Supplementary Note: Stepwise sequence variants of a nanobody modelled against an XRE-family transcriptional regulator from Chitinophaga

The target is a transcriptional regulator of the XRE family from Chitinophaga; the sequence used may be one domain of it. Proteins of this family typically bind DNA through a helix-turn-helix fold.

Target sequence: MAEISKIDRYIIDKVRERRLELNITQVDLSLRLEKSDKYISQFESYKTGRRYSAFMINEIAKALDCSPRDFWPEKAL

The binder is a nanobody, a single antibody domain that contacts its target mainly through three loops, CDR1, CDR2 and CDR3. Residues are numbered sequentially along each chain, not by an antibody scheme.

Starting nanobody: QVQLQESGGGLVQAGGSLRLSCAASGSISSIDMMTWYRQAPGKQREWVATMLSDGNTYYASSVEGRFTLSRDNAKNTVYLQMNSLKPEDTAVYYCNLADRRGNYWGQGTQVTVSS

This is the structural model for those sequences.
């Protein structure tokens, strides 16, 4: 089983943190992104091969009313 | 209709521990997440910790390593174990339950940490 990269884990964790700060469920965010109701949960479980594309990071930032920069570390990991 | 009851708050010295409970009752369906928030006087409400339906737990950086969530499914109760408490943890702690039908809040329990 391939391990999730440090950067992919970081981004998933930051998206989750912002979602939780706004009290938005995994299902709600999935539906805001026009995806299946299990979409976000598959990323947050760190399943193999699940990583947000740059396109999706931008769409998530719009849905969560924040900057895509908020999901990235200040320095390379 | 879901009802939430927080308990376990109180006064404790810095470095001490408290265990908060959030008991859910009523017509509970599939729970998406159970969350603790806290609010200190004059400050905005702050996310503390969340347990998702799969049992995974997540914590704000300010409490990670000190606070632990657990649950008792038979009692529909989530617990927040708070260790190594600091004066900065002083707040009213609120439990929130989100499911497919709605978002429900308890009335809160006061935690006061003296130096």

Nothing here was tested at the bench: the structures, and every gain or loss in binding, are a model's predictions.

In the starting pose, the nanobody sat on target helix residues R16, E17, L20 and E21 and on the loop that follows, N23 to T25. From CDR1, D32 packed against T25, and M33 against L20, N23 and T25. In the framework, Y37 hydrogen-bonded to N23 and to the backbone of L20, while W47 lay against E17, L20 and E21. T50 and Y58 of CDR2 met L20 and R16 respectively, and N103 of CDR3 hydrogen-bonded to N23. Each variant below was compared with the reference, meaning the best design up to that point.

1. The first variant carried two CDR2 swaps, N56→Y and Y58→V. N56 had no steady partner on the target, whereas Y58 packed on R16. The pair was disfavored by the calculation, and the starting design remained the reference. The model could not place this variant with confidence, so there are no reliable new contacts to read and the cause stays open.

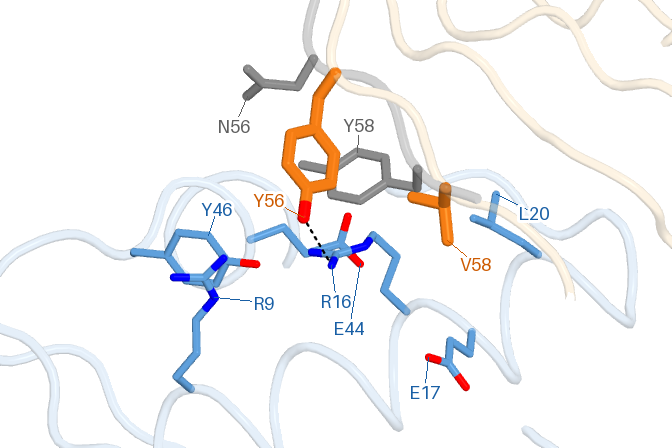
Close-up of the binder swaps N56→Y and Y58→V, with old side chains in gray, new ones in orange and target residues R16, E17 and L20 among those in blue. The close-ups each come from a single predicted structure, whose polar contacts are dashed; a bond that most other predictions lack is treated as absent in the text.

2. The next variant combined M33→I in CDR1 with L52→D and Y58→V in CDR2. M33 packed on L20, N23 and T25, L52 only grazed R19, Q26 and E44, and Y58 lay on R16. Computed binding went up by a large margin, and all three swaps entered the reference. I33 kept its predecessor's contacts and added I24, D52 packed on L20, and V58 settled on E17 and L20. Nearby, T35 gained a hydrogen bond to N23, T50 gained one to the backbone of L20, and N56 now packed on R16. In exchange, Y37 lost both its hydrogen bonds and W47 its contact with E17. An acid at 52 probably suits a surface that presents the positive charges of R16 and R19, though the three swaps were not separated.

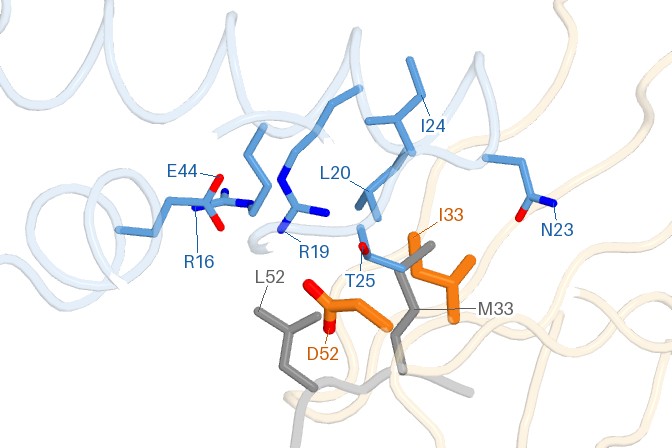
Close-up of the binder swaps M33→I and L52→D, with target residues R19, L20, N23, I24 and T25 among those drawn.

3. N56→Y returned, this time with N103→S in CDR3. In the reference, N56 packed on R16 and N103 hydrogen-bonded to N23. The calculation favored this variant, a plain gain, and both swaps were carried forward. Y56 packed on D13, R16 and L20 and hydrogen-bonded to E17, while D52 now also packed on R16. S103 had no steady contact, so its predecessor's bond to N23 was lost. The larger aromatic side chain at 56 may have more than made up for that loss, but the two effects cannot be divided.

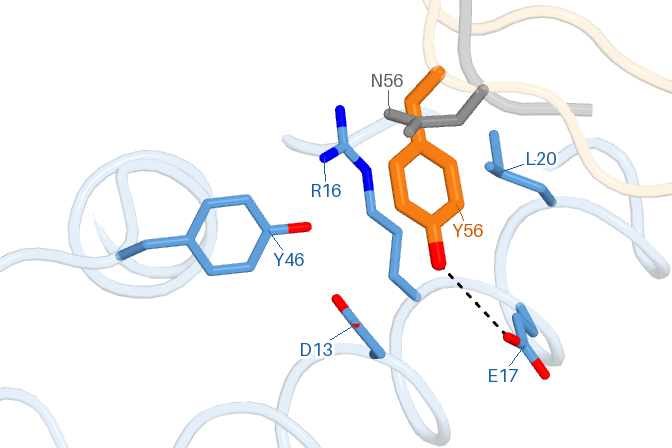
Close-up of the binder swap N56→Y, with target residues D13, R16, E17 and L20 among those drawn.

4. Three swaps followed: D54→Q and Y56→H in CDR2, and R100→Q in CDR3. D54 formed a salt bridge with R16, and Y56 held D13, R16, L20 and E17 as just described. The binder's R100 packed on V27 and formed a salt bridge with the target's D37. A predicted loss resulted, and the reference was unchanged. Q54 found no steady partner, H56 kept only R16, and Q100 kept V27 but not the bond to D37. D52 also lost its packing and its salt bridge with R16. Removing charge from positions 54 and 100 is a likely contributor, since neutral glutamine cannot form a salt bridge.

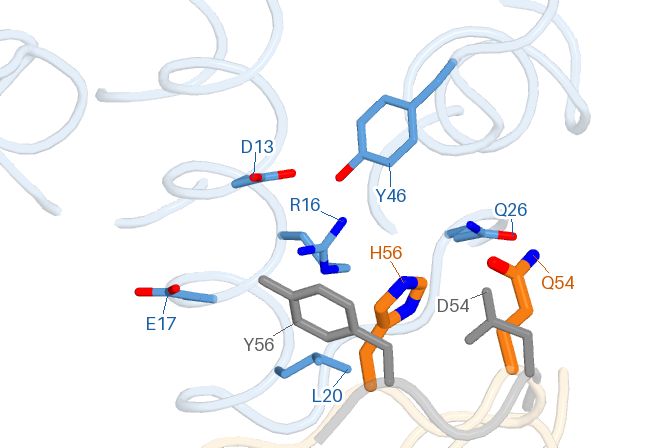
Close-up of the binder swaps D54→Q and Y56→H, with target residues D13, R16, E17, L20 and Q26 among those drawn.

5. Here D52→W was joined by A98→Y and R100→K in CDR3. D52 packed on R16 and L20 and formed salt bridges with R16 and R19, although it also sat near the like-charged E44. A98 only brushed N23, and R100 engaged V27 and D37. Taken together, the swaps were expected to hurt binding badly, and none was kept. No trustworthy placement emerged, so the new contacts are unknown. Tryptophan cannot replace the negative charge that faced the two arginines, which may be part of the reason.

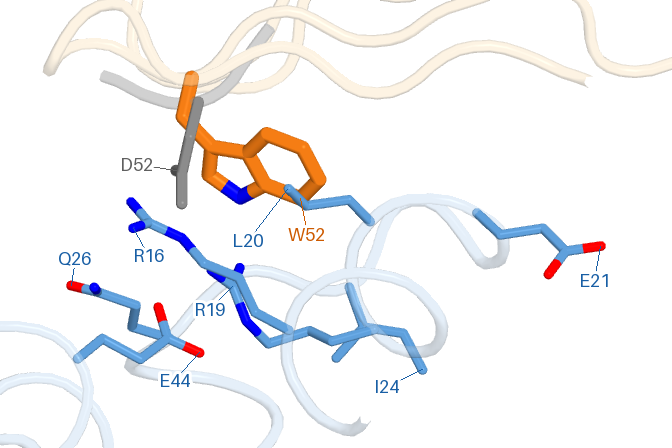
The binder swap D52→W, with the variant laid onto the reference pose and target residues R16, R19, L20 and E44 among those drawn.

6. The swaps were D54→Y in CDR2 with N96→G and R100→Y in CDR3. D54 was bridged to R16, N96 hydrogen-bonded to N23, and R100 packed on V27 and paired with D37. Computed binding went down sharply, leaving the reference in place. Y54 only skimmed R16 and Q26, while G96 and Y100 had no steady contact at all. D52 lost its packing on R16 and its salt bridge with R19, and Y56 came away from D13. Lost polar and charged contacts fit the result, but no single swap can be blamed.

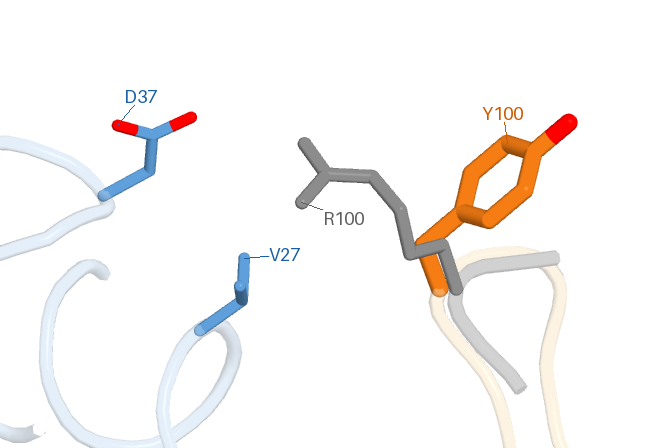
Close-up of the binder swap R100→Y, with target residues V27 and D37 drawn.

7. This variant brought D52→G and V58→Y in CDR2 and N96→L in CDR3. D52 bridged R16 and R19, V58 packed on E17 and L20, and N96 hydrogen-bonded to N23. The calculation strongly disfavored the combination, and the reference stood. The nanobody took up a different pose, in which G52 touched nothing steadily, Y58 packed on Y10 and D13 with a hydrogen bond to D13, and L96 merely grazed L20 and E21. Glycine has no side chain with which to hold the arginines, which may have helped release the original pose.

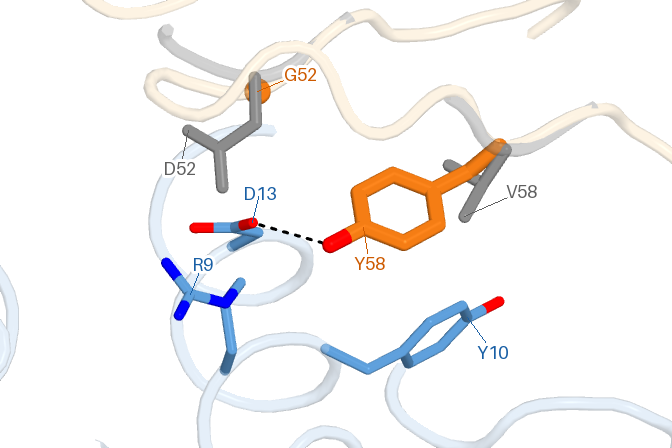
The binder swaps D52→G and V58→Y, with the old binder laid onto the new pose and target residues R9, Y10 and D13 drawn.

8. D54→E and Y56→H in CDR2 were tried with N96→L in CDR3. D54 had its salt bridge with R16, Y56 its contacts with D13, R16, L20 and E17, and N96 its hydrogen bond to N23. A large predicted loss followed, and nothing was carried forward. E54 barely met Q26, H56 held only R16, and L96 had no steady partner. T35 gained packing on N23, but D52 lost its packing and salt bridge with R16, and R100 its bridge to D37. At 96, a greasy leucine cannot form the side-chain hydrogen bonds open to asparagine, a plausible part of the loss.

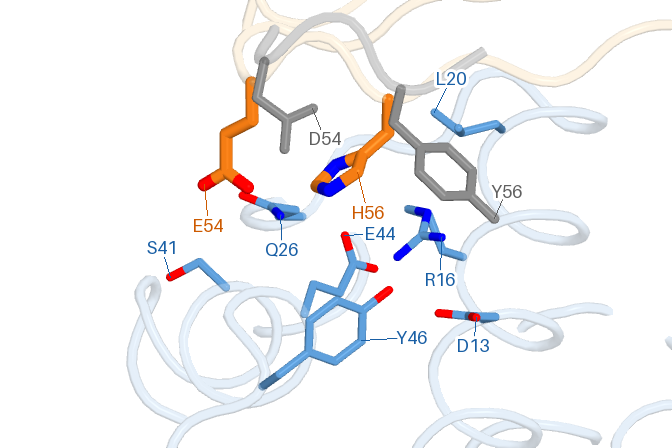
Close-up of the binder swaps D54→E and Y56→H, with target residues D13, R16, L20 and Q26 among those drawn.

9. The next swaps were D52→E and Y56→F in CDR2 and R100→H in CDR3. D52 bridged R16 and R19 and packed on both R16 and L20. Y56 packed on D13, R16 and L20 and hydrogen-bonded to E17, and R100 packed on V27 and paired with D37. Computed binding went up plainly, and the variant became the reference. E52 kept both salt bridges and its contact with L20, still close to E44. F56 packed on R16, E17 and L20 without the hydrogen bond, and H100 kept V27 but gave up D37. Since polar contacts were lost overall, the contact pattern alone does not explain the gain.

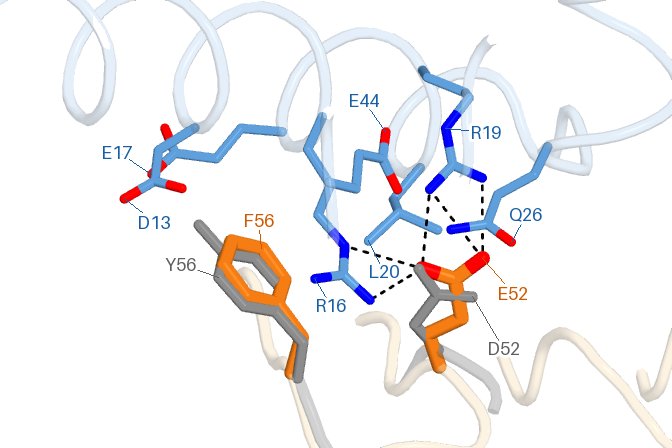
Close-up of the binder swaps D52→E and Y56→F, with target residues R16, E17, R19, L20 and E44 among those drawn.

10. Two positions were returned to earlier residues, F56→Y and H100→R, and G102→A was added in CDR3. F56 packed on R16, E17 and L20, H100 packed on V27, and G102 had no steady contact. The combination was expected to hurt binding severely, so the reference kept F56, H100 and G102. Y56 held R16 and L20 but not E17, R100 recovered its salt bridge with D37, and A102 touched nothing steadily. These modest changes in contact do not account for so large a drop.

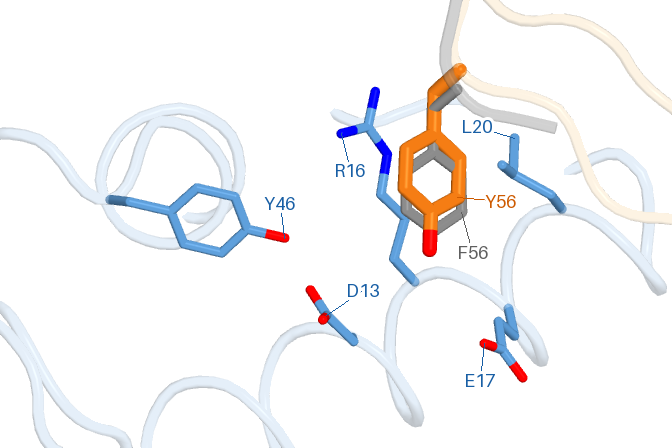
Close-up of the binder swap F56→Y, with target residues D13, R16, E17 and L20 among those drawn.

11. T35→V in CDR1 was combined with A98→V and D99→T in CDR3. T35 hydrogen-bonded to N23, while A98 and D99 lightly touched N23 and T25. A large predicted loss was the outcome, and the reference did not change. The pose shifted: V35 only grazed R16 and Y46, V98 packed on R16, and T99 brushed L20. I33 lost its packing on N23 and I24. Valine cannot form the side-chain hydrogen bonds that threonine can, a likely contributor, though the other swaps may also have mattered.

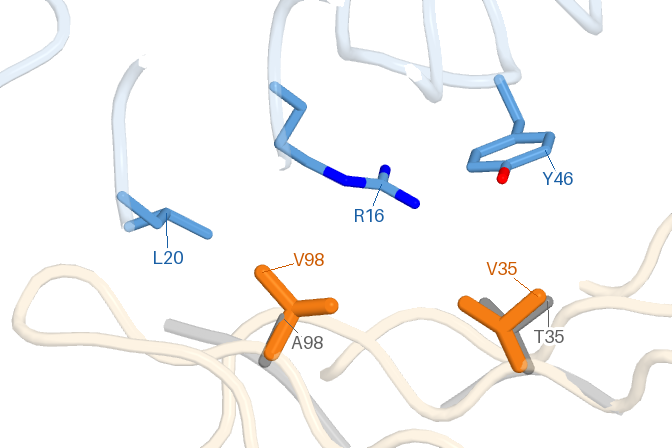
The binder swaps T35→V and A98→V, with the old binder laid onto the new pose and target residues R16, L20 and Y46 drawn.

12. All three swaps lay in CDR2: E52→Y, F56→D and V58→A. E52 bridged R16 and R19 and packed on L20, F56 packed on R16, E17 and L20, and V58 packed on E17 and L20. The calculation disfavored the variant heavily, and the reference was retained. The model gave no dependable placement. Two side chains that packed on L20 had become smaller or charged, which may have weakened the nonpolar part of the contact.

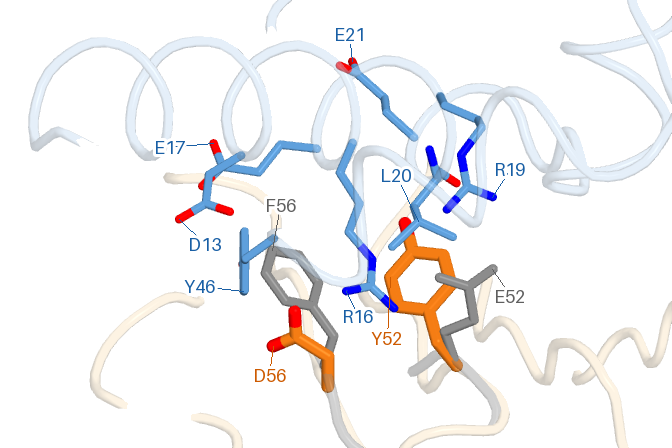
The binder swaps E52→Y and F56→D, with the variant laid onto the reference pose and target residues R16, E17, R19 and L20 among those drawn.

13. D54→Y and F56→Q in CDR2 were paired with D99→G in CDR3. D54 bridged R16, F56 packed on R16, E17 and L20, and D99 made only passing contact with T25. Computed binding fell by a wide margin, and no swap was adopted. Again the predicted placement was too uncertain to interpret. The loss of negative charge at 54 and of an aromatic ring at 56 could each have contributed.

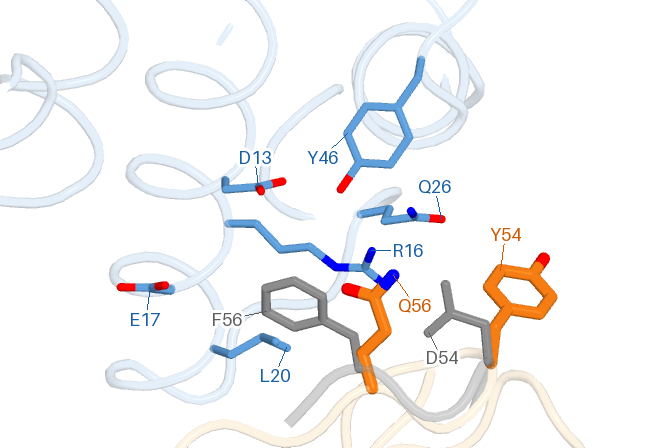
The binder swaps D54→Y and F56→Q, with the variant laid onto the reference pose and target residues R16, E17, L20 and Q26 among those drawn.

14. F56→Y and H100→R were then made without any change at G102. As before, F56 packed on R16, E17 and L20, and H100 on V27. The result was a predicted loss, plain but not large, and the reference held. Y56 again lacked E17, R100 again paired with D37, and T50 lost its hydrogen bond to the backbone of L20. The regained salt bridge evidently did not compensate in the model. Because variant 10 differed only by G102→A, the comparison assigns its additional predicted harm to that alanine; reduced backbone freedom is one possible reason.

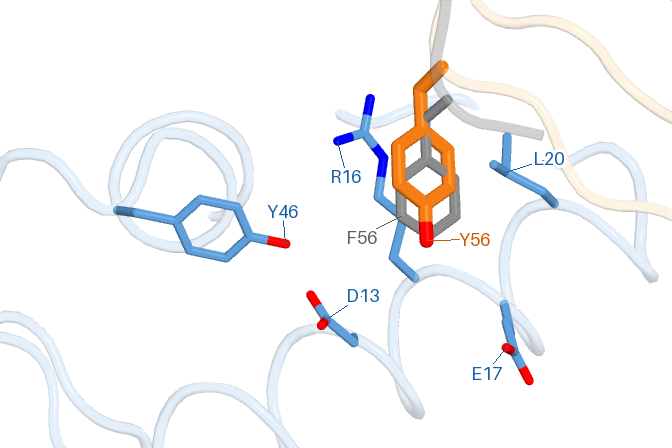
Close-up of the binder swap F56→Y in the variant that leaves G102 unchanged, with target residues D13, R16, E17 and L20 among those drawn.

15. E52→H in CDR2 was joined by N96→S in CDR3. E52 bridged R16 and R19 and packed on L20, and N96 hydrogen-bonded to N23. The pair brought a large predicted loss, and the reference was kept. The nanobody adopted a different pose, with H52 packed on R9 and Y46 and hydrogen-bonded to D13, and S96 without a steady partner. Histidine lacks the negative charge that had paired with the arginines, which may explain part of the change.

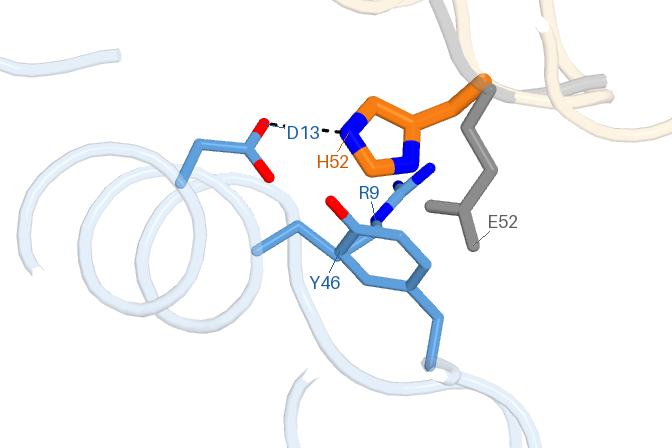
The binder swap E52→H, with the old binder laid onto the new pose and target residues R9, D13 and Y46 drawn.

16. The last variant carried I33→F in CDR1 with T50→E and V58→F in CDR2. I33 packed on L20, N23, I24 and T25, T50 packed on L20 and hydrogen-bonded to its backbone, and V58 packed on E17 and L20. The swaps were strongly disfavored by the calculation, and the reference was not replaced. No confident placement was obtained. All three side chains were larger than those they replaced, so crowding around L20 is possible but unproven.

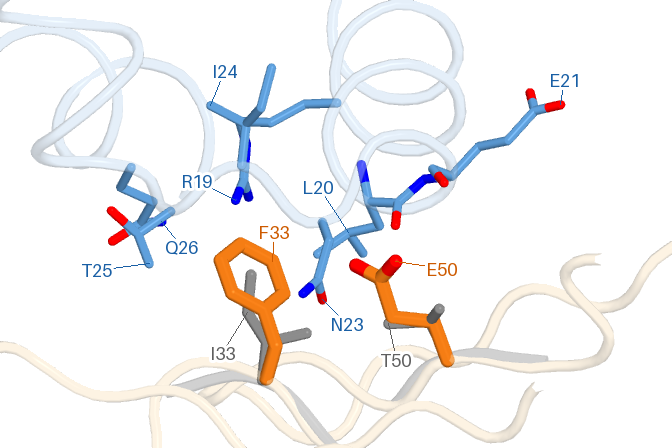
The binder swaps I33→F and T50→E, with the variant laid onto the reference pose and target residues L20, E21, N23, I24 and T25 among those drawn.

The best design overall was therefore the one reached in variant 9, predicted to bind far better than the starting nanobody.

Final nanobody: QVQLQESGGGLVQAGGSLRLSCAASGSISSIDIMTWYRQAPGKQREWVATMESDGFTVYASSVEGRFTLSRDNAKNTVYLQMNSLKPEDTAVYYCNLADHRGSYWGQGTQVTVSS

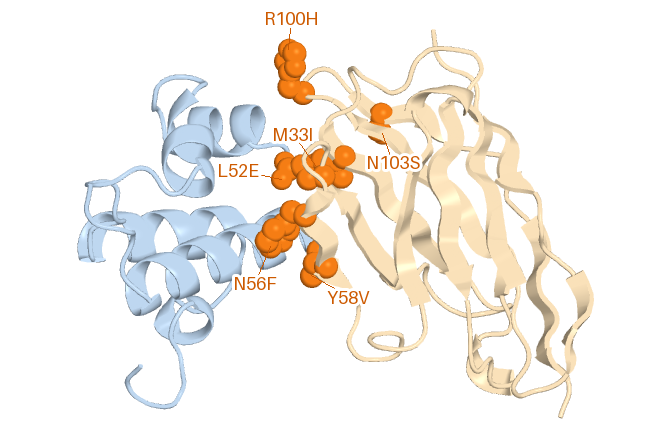
The whole final complex, with the target in pale blue, the binder in pale orange and the side chains that differ from the start as orange spheres.

The predictions favor a binder that combines negative charge with compact nonpolar packing. The target's R16 and R19 call for an acid at binder position 52: aspartate and glutamate both served, while every variant with tryptophan, glycine, tyrosine or histidine there lost. Aspartate at 54 adds a second partner for R16; glutamine, tyrosine and even glutamate fared worse, always alongside other swaps.

L20 is the nonpolar center. I33, T50, F56 and V58 surround it, and T50 also bonds to its backbone. An aromatic residue at 56 is favored, with phenylalanine preferred to tyrosine only as a pair with H100. Larger residues at 33 and 50, and either larger or smaller ones at 58, appeared only in losing combinations once this arrangement was in place.

At the loop, N23 favors the polar partners T35 and N96; every variant that replaced either lost, though never in isolation. The hydrogen bond from N103 proved dispensable in its combination. At position 100, packing on V27 appears useful but not sufficient, and a salt bridge with D37 is not essential. G102 is best left alone, the one lesson here isolated by direct comparison.

Whether any of these designs truly binds remains unknown.